# Designing a minibinder against an EXOIII family exonuclease

The target was an EXOIII family exonuclease from Gammaproteobacteria, possibly one domain of a larger protein. Its site combined a cluster of acidic side chains with hydrophobic patches and several lysines and arginines.

Target sequence: MDPSIVNSNRLYLIVDLEATCWDGNVEGLDRKQTVDDMEIIEFGCVIAEDNGTVRDYRSFMVRPQSHPNLSEFCTQLTSIAQSDVDAAPVYQSVVPEIDQWLKNYKLEGWGSWGNYDKNQISAEQRRHNLAPEFFSLSHMNIKQEWRRGKVNSRSADLANAMKYHGLSFEGTHHRGIDDALNIAPLLRFTDL

The 64-residue binder had two helices joined by an aspartate-rich loop.

Starting sequence: DEEEEDSNALRFYLLKKYKRLVYLSAGGDDDDDDDDDDDDEAFTDEQEEAFQAKLRAFLAARNQ

Folding the sequences together gives this model.
């Protein structure tokens, strides 16, 4: 191990979600959707060191329950097909799988690009009275931490943040796990 | 530093996923289309409608 990086082994869980959604209104109703109407269909999870090194990663597909049939809008936006979610366990079954997977790691906290993912898991916790154990750890908005101290940065979307550092956005599946993997190398450019 | 409301959380989700698709569709050459303050501010009703129209048009074009 290089002595200059011997203290860079703090671990964070990076999460990027995909969720059910509609073009404006919930399932053809005359009512705009909210986060409480949406259901997680993928947890894209990456365990990374604060220096950006990826230690492990896993995608957890989830079968939605209140609105089990994905809208065409959702499939277009997320690239997740009905068959993918039909084959998946429900939220209440996926949560223990996440907890079991994470038992091998001592996490300092968890993070996401923006706050949506925290808000969506809160909505699931309200709905099911159940959340993965990592949700009790400190949450970091990695977008905000990345922006901190950067003068005249353009939009802080993930692709632009990667471009800022000469990194290429990777992933051909347009899925949460791809986004989470692309966030990891940016950790070294935050003030953790 | 601002906490998101649940209604803002939906918009941020859609914007994040839209920008991902736009970037990948353009082959990584999506310059100057983004606004520095668009991720952190609440949308007016007019801004929300404009975003939804842009998103619909983008998705319709992809599915030609």
């Amino acid at each position: 191990m290089d002595p200059s990086i011997v203290n860079s082994n703090r671990l964070y869980l990076i999460v990027d979600l995909e969720a059910t959604c509609w073009d404006g209104n919930v399932e053809g109703l005359d009512r705009k959707q909210t986060v409480d109407d949406m259901e997680i269909i993928e947890f894209g999870c990456v365990i990374a060191e604060d220096n950006g090194t990826v230690r492990d990663y896993r995608s957890f597909m989830v079968r939605p329950q209140s609105h089990p049939n994905l809208s065409e809008f959702c499939t277009q936006l997320t690239s997740i097909a009905q068959s993918d979610v039909d084959a998946a366990p429900v939220y209440q079954s996926v949560v223990p799988e996440i907890d079991q997977w994470l038992k091998n790691y001592k996490l300092e906290g968890w993070g996401s690009w923006g706050n949506y993912d925290k808000n969506q898991i809160s909505a699931e916790q309200r709905r099911h009275n159940l959340a993965p154990e990592f949700f009790s750890l400190s949450h970091m908005n990695i977008k905000q931490e990345w922006r901190r101290g950067k003068v005249n940065s353009r939009s802080a979307d993930l692709a632009n943040a990667m471009k800022y550092h000469g990194l290429s956005f990777e992933g051909t599946h347009h899925r949460g796990i791809d986004d989470a993997l692309n966030i990891a190398p940016l950790l070294r450019f935050t003030d953790l | 530093d601002e906490e998101e409301e649940d209604s803002n959380a939906l918009r941020f989700y859609l914007l994040k996923k839209y920008k991902r698709l736009v970037y990948l569709s353009a082959g990584g050459d999506d310059d100057d289309d983004d606004d520095d303050d668009d991720d952190d501010e609440a949308f007016t009703d007019e801004q929300e409608e404009a975003f939804q129209a842009k998103l619909r048009a983008f998705l319709a074009a992809r599915n030609q």

All structures and outcomes here were computed; none came from measurement. Each trial applied changes to the template, meaning the best design so far. Residues belong to the binder unless marked as the target's.

## Trial 1: positions 10 and 13

The variant with p.Leu10His and p.Tyr13Trp, both in helix 1, underperformed the template in predicted binding and was discarded. His10 kept leucine's packing and added a hydrogen bond to the backbone of target Gln33. Tyr13 had bonded to the backbone of target Ala19, whereas Trp13 bonded to that of target Leu17, which Lys17 released. The larger ring may have disturbed its neighbours, although neither change was tested alone.

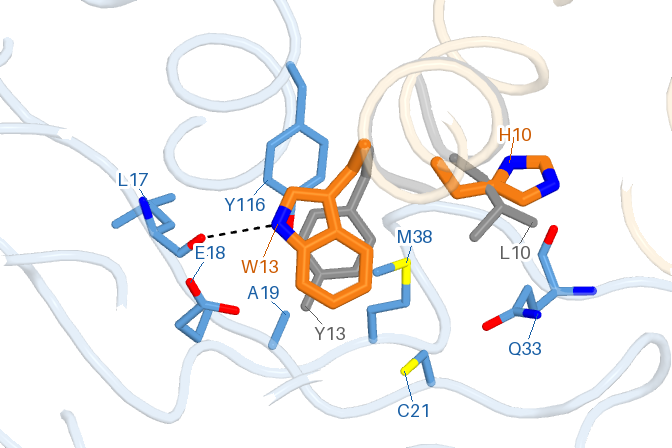
Changes p.Tyr13Trp and p.Leu10His, with old side chains gray, new ones orange, and target residues including Leu17, Ala19 and Gln33 blue. Dashes in these pictures mark polar contacts in a single prediction; the text follows the consensus of the predictions, so the two can differ.

## Trial 2: positions 4, 24 and 34

When p.Glu4Lys, p.Leu24Thr and p.Asp34Arg were applied, predicted binding went down, so the template stayed. In helix 1, Glu4 had contacted target Asn115 and Tyr116, and Leu24 had rested against target Phe169 and His174. Loop residue Asp34 had grazed target Arg154. None of the replacements held a lasting contact, and the binder sat differently. Small, polar threonine was probably a poor match for the aromatic patch.

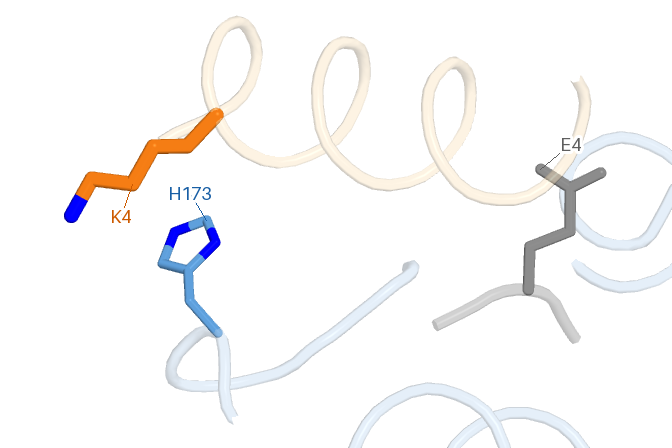
Change p.Glu4Lys with target His173, the old binder laid onto the new pose.

## Trial 3: positions 6, 31 and 39

For p.Asp6Lys, p.Asp31Glu and p.Asp39Glu, the computed call was no real difference, and the template remained. In helix 1, Asp6 had paired with target Arg126 while lying near the like-charged target Asp36; lysine reversed both relationships. In the loop, Glu31 preserved a salt bridge to target Lys163, while Glu39 exchanged one with target Lys143 for hydrogen bonds to target Asn115 and Asn141. Gains and losses may have cancelled.

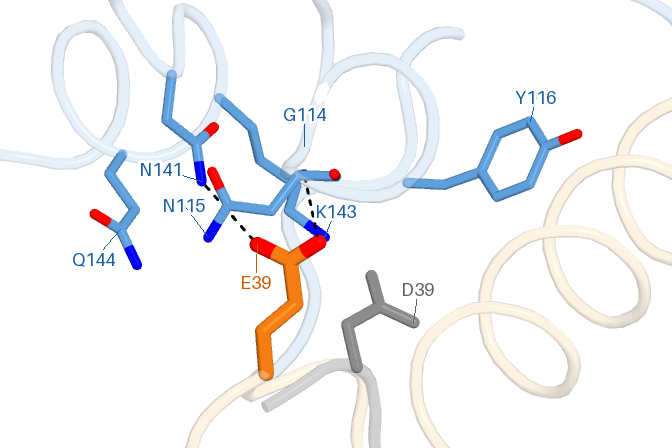
Change p.Asp39Glu with target Asn115, Asn141 and Lys143, the old binder laid onto the new pose.

## Trial 4: positions 13, 21 and 24

The consequence of p.Tyr13Phe, p.Leu21Glu and p.Leu24Val was that predicted binding worsened greatly, and all were dropped. The binder could not be placed reliably, so only the old helix 1 contacts offered clues. Phenylalanine lacked the hydroxyl for bonding to target Ala19, glutamate put charge where leucine had met target Leu77, and valine shortened the reach toward target Phe169. Any of these could have contributed.

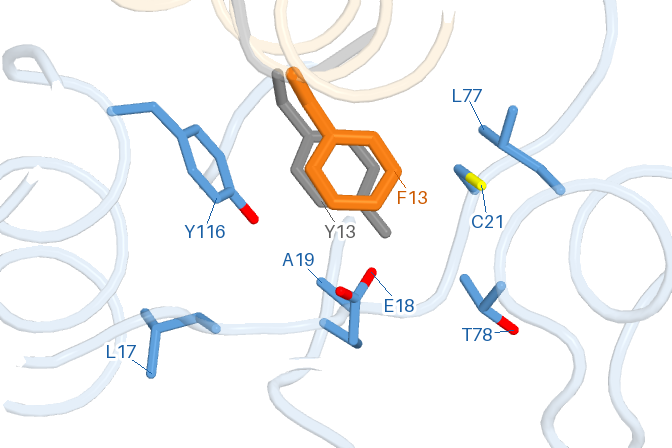
Change p.Tyr13Phe with target Glu18, Ala19, Cys21 and Tyr116.

## Trial 5: positions 39 and 55

The form with p.Asp39Glu and p.Leu55Ile was predicted to grip the target more tightly and became the template. Loop residue 39 went from a salt bridge with target Lys143 to a glancing contact. In helix 2, Ile55 lay against target Phe73 as leucine had. Elsewhere, Gln52 gained a hydrogen bond to the backbone of target Gly24, and Leu24 left target Phe169. These contacts did not readily explain the gain.

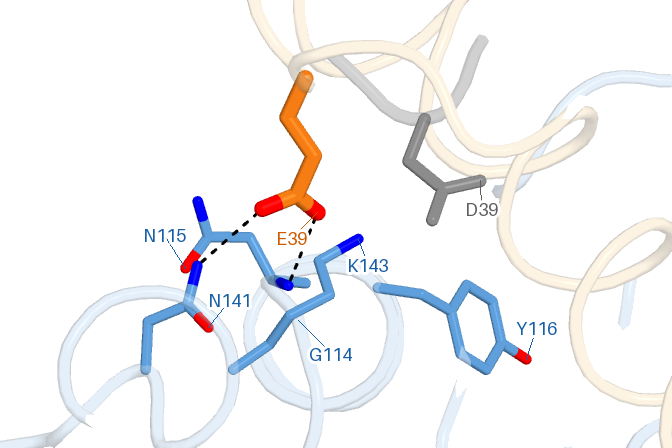
Change p.Asp39Glu with target Gly114, Asn115 and Lys143, the old binder laid onto the new pose.

## Trial 6: positions 16, 17 and 39

Against the template, p.Lys16Met, p.Lys17Val and p.Glu39Asp were predicted to leave a far poorer binder and were rejected. In helix 1, Lys16 had formed salt bridges with target Asp16 and Asp117, and Lys17 with target Asp16, Glu18 and Asp179. Glu39 had only brushed the target. No dependable arrangement emerged, plausibly because two hydrophobic side chains could not compensate the acidic cluster's charge.

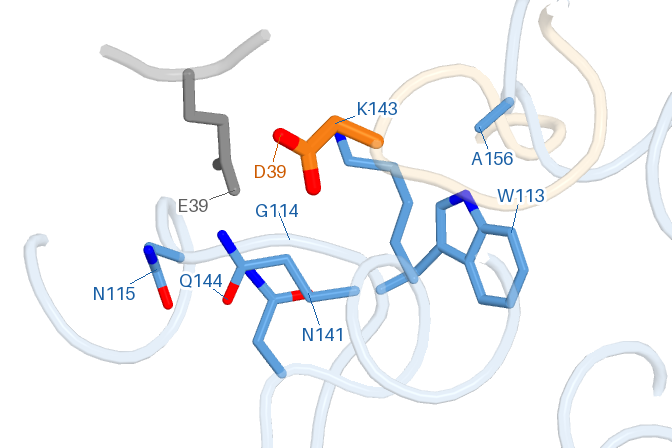
Change p.Glu39Asp with target Asn115, Asn141 and Lys143, the variant laid onto the earlier pose.

## Trial 7: positions 9, 17 and 39

The variant with p.Ala9Gly, p.Lys17Gln and p.Glu39Asp fell far short of the template in predicted binding and was set aside. Gly9 lost alanine's contact with target Asn119, and Gln17 kept none of lysine's partners, although Asp39 recovered the bridge to target Lys143. The binder shifted, costing Tyr13 and Leu14 some packing. Flexible glycine may have loosened helix 1, but its effect was not isolated.

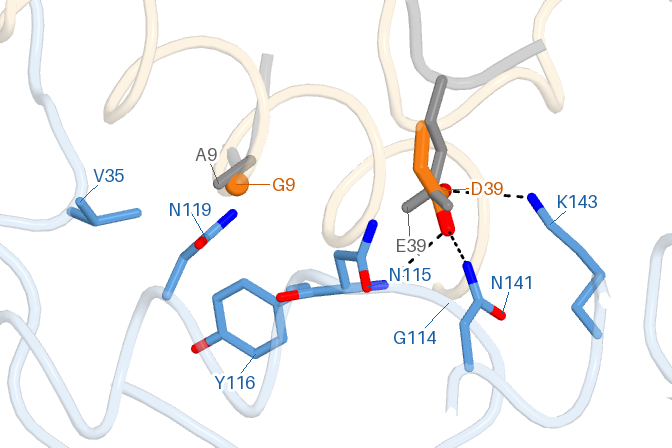
Changes p.Glu39Asp and p.Ala9Gly with target Asn115, Asn119 and Lys143.

## Trial 8: positions 6, 10 and 62

With p.Asp6Lys, p.Leu10Ala and p.Arg62Lys applied, predicted binding went up, giving a new template. Lys6 traded aspartate's bridge to target Arg126 for one to target Asp36, and its backbone bonded to that of target Val35. Ala10 touched target Gln33 and Thr34, giving up leucine's contact with target Met38. In helix 2, position 62 lost a marginal contact with target Gln76. Lys6 had brought no net gain in trial 3, so perhaps the smaller Ala10 helped it settle against this loop.

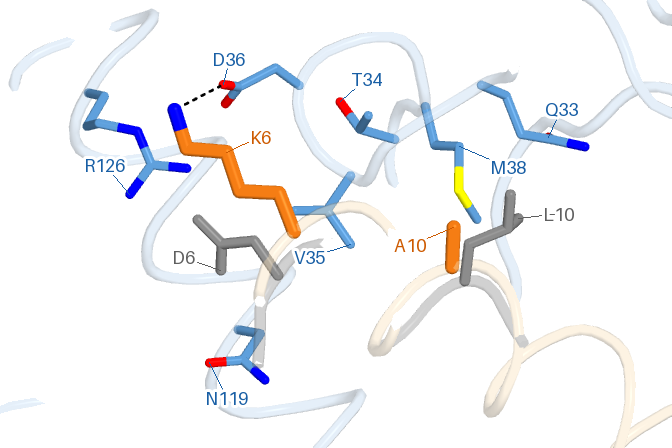
Changes p.Asp6Lys and p.Leu10Ala with target Gln33, Val35, Asp36 and Arg126.

## Trial 9: positions 6, 24 and 56

For p.Lys6Arg, p.Leu24Phe and p.Arg56Tyr, the computed call was much worse, and the template stood. Arg6 retained most of lysine's contacts, and Phe24 spread onto target Gly171 and Thr172. In helix 2, Tyr56 touched target Asp23 but could not reproduce arginine's salt bridge. Losing that pair, and Lys16's bond to the backbone of target Trp113, may have mattered, though the contacts hardly accounted for so large a decline.

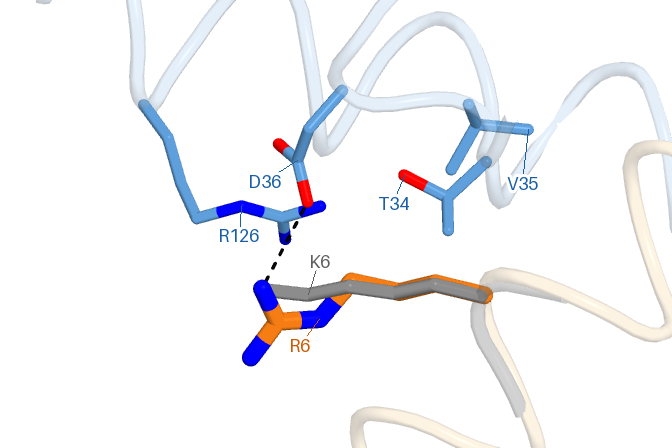
Change p.Lys6Arg with target Thr34, Val35, Asp36 and Arg126.

## Trial 10: positions 5, 10 and 16

Together, p.Glu5Met, p.Ala10Asp and p.Lys16Met worsened predicted binding sharply, and none was kept. Met5 lost a faint contact with target Asn119, and Asp10 lost alanine's packing. Met16 leaned on target Trp113 without lysine's bridges to target Asp16 and Asp117, and the binder adopted another pose. As in trial 6, removing positive charge from helix 1 was a likely contributor.

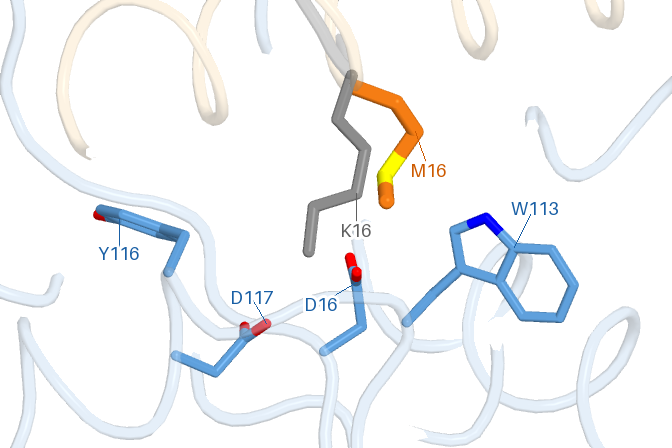
Change p.Lys16Met with target Asp16, Trp113, Tyr116 and Asp117.

## Trial 11: positions 17, 35 and 52

The form with p.Lys17Gln, p.Asp35Val and p.Gln52Met was predicted to grip about as tightly as the template, which was retained. Gln17 replaced lysine's salt bridges with a hydrogen bond to target Glu18. In the loop, Val35 lost contact with target Ser155 but removed a negative charge near target Asp157. In helix 2, position 52 moved from target Gly24 to target Asp23 and Phe73. Lys17 was thus replaceable here, possibly because the other changes compensated.

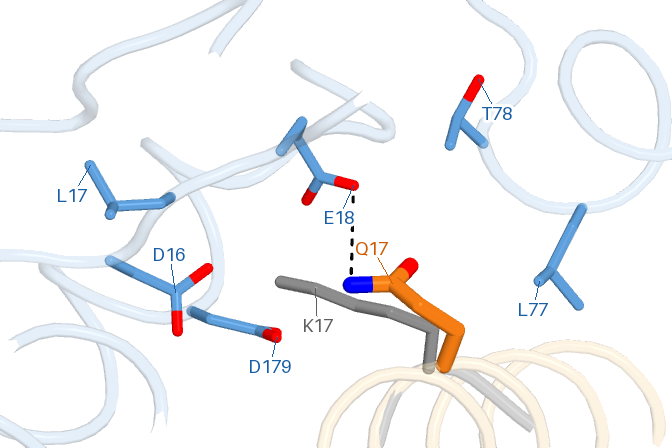
Change p.Lys17Gln with target Asp16, Glu18, Leu77 and Asp179.

## Trial 12: positions 21 and 52

Relative to the template, p.Leu21Trp and p.Gln52Asn were predicted to yield a poorer binder and were not adopted. Trp21 kept leucine's contact with target Leu77, bonded to its backbone and reached target His174. The shorter Asn52 only skimmed target Gly24. Meanwhile, Lys16 lost its links to target Trp113 and Asp117, suggesting that the bulky ring gained local contacts at a cost elsewhere along helix 1.

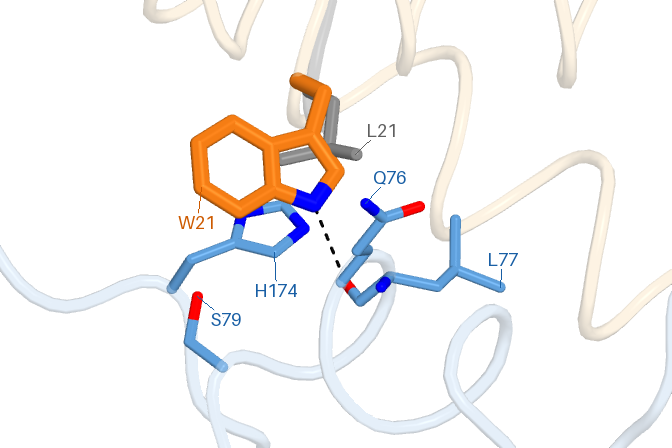
Change p.Leu21Trp with target Gln76, Leu77 and His174.

## Trial 13: positions 19 and 24

The variant with p.Lys19Ile and p.Leu24Phe trailed the template in predicted binding and was dropped. In helix 1, Ile19 still touched target Asp157 but lacked lysine's salt bridge. Phe24 stayed on target Phe169 while exchanging target His174 for target His173. Either the missing charge or the added bulk could have been responsible.

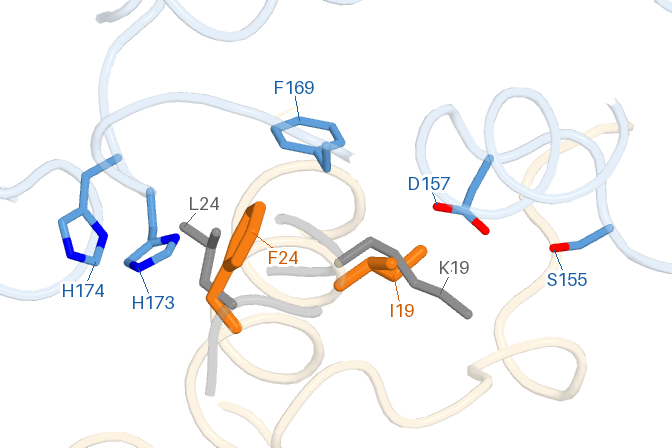
Changes p.Leu24Phe and p.Lys19Ile with target Asp157, Phe169 and His173.

## Trial 14: positions 6, 39 and 55

When p.Lys6Asp, p.Glu39Asp and p.Ile55Leu restored three starting residues, predicted binding went down, and the template held. Asp6 met target Asn119 instead of the target's Thr34 to Asp36 loop. In this template, Glu39 had bonded to target Asn115 and Asn141, whereas the shorter Asp39 merely grazed target Arg147. Leu55 stayed on target Phe73. The losses at positions 6 and 39 seemed the likeliest explanation.

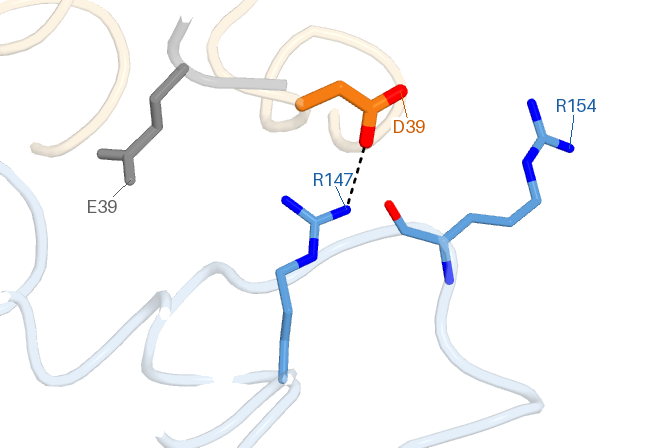
Change p.Glu39Asp with target Arg147 and Arg154, the old binder laid onto the new pose.

## Trial 15: positions 7, 23 and 52

For p.Ser7Leu, p.Tyr23Leu and p.Gln52Met, the computed call was better, and all three entered the template. In helix 1, Leu7 remained as peripheral as serine, and Leu23 kept tyrosine's contacts with target Ala159 and Phe169. Met52 again left target Gly24 for target Asp23 and Phe73, while Glu48 gained a salt bridge to target Lys32. Flexible, nonpolar methionine suits an aromatic neighbour and may have helped, although trial 11 had included it without a net gain.

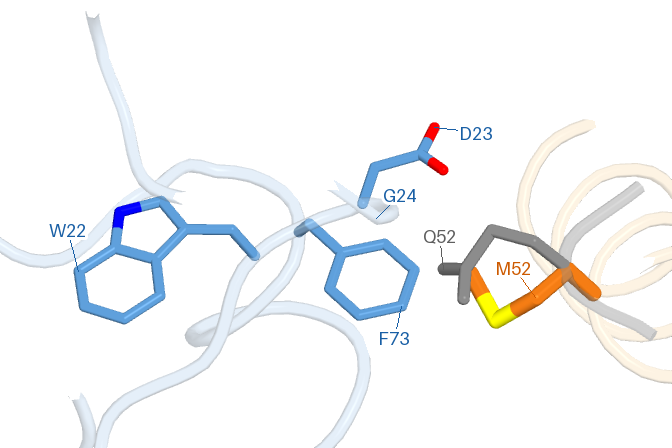
Change p.Gln52Met with target Asp23, Gly24 and Phe73.

## Trial 16: positions 10, 16 and 45

The result of p.Ala10Tyr, p.Lys16Glu and p.Asp45Glu was worse predicted binding, leaving the template unchanged. Tyr10 added a hydrogen bond to target Gln33 and reached target Met38, but Lys6 lost its backbone bond to target Val35. Glu16 paired with target Lys143 instead of target Asp16 and Asp117, which presumably repelled it. In helix 2, Glu45 brushed target Lys32 as aspartate had.

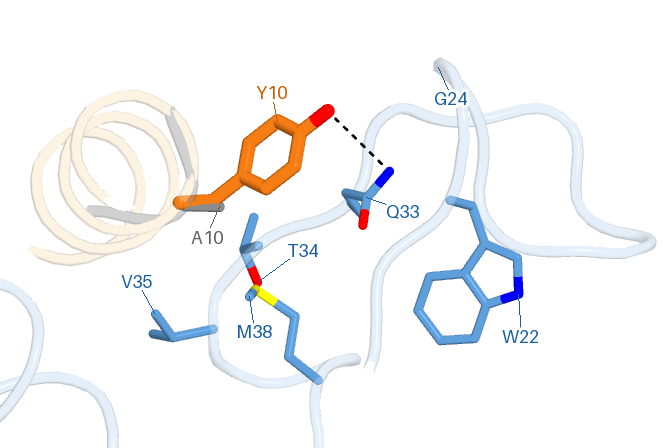
Change p.Ala10Tyr with target Gln33, Thr34, Val35 and Met38.

## The final design

The best design came from trial 15. It had a confidently modelled interface and far better predicted binding than the start, and carried p.Asp6Lys, p.Ser7Leu, p.Leu10Ala, p.Tyr23Leu, p.Asp39Glu, p.Gln52Met, p.Leu55Ile and p.Arg62Lys.

Final sequence: DEEEEKLNAARFYLLKKYKRLVLLSAGGDDDDDDDDDDEDEAFTDEQEEAFMAKIRAFLAAKNQ

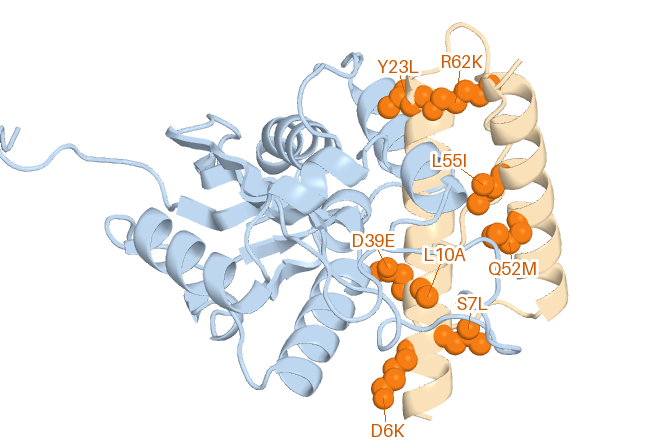
The final complex, with the target pale blue, the binder pale orange and side chains differing from the start as orange spheres.

## What this target wanted from a binder

Because changes always came in groups, these preferences are inferences. The predictions favored a helix presenting positive charges to the target's acids: Lys16, Lys17 and Arg20 at the cluster, and Lys19 at target Asp157. Every replacement of Lys16 accompanied a decline, whereas glutamine was once tolerated at 17, and Arg20 was never varied. They also favored Tyr13, with its ring and hydroxyl, medium-sized leucines at 21, 23 and 24, and Lys6 combined with a small Ala10.

Elsewhere, the predictions favored an acidic loop, including Glu39, facing the target's basic residues, and nonpolar Met52, Ile55 and Leu59 around target Phe73, with Arg56 pairing with target Asp23. They argued against glycine at 9, replacing tyrosine at 13, neutral or acidic residues at 16, charge or extra bulk at 21, and either shorter or aromatic side chains at 24.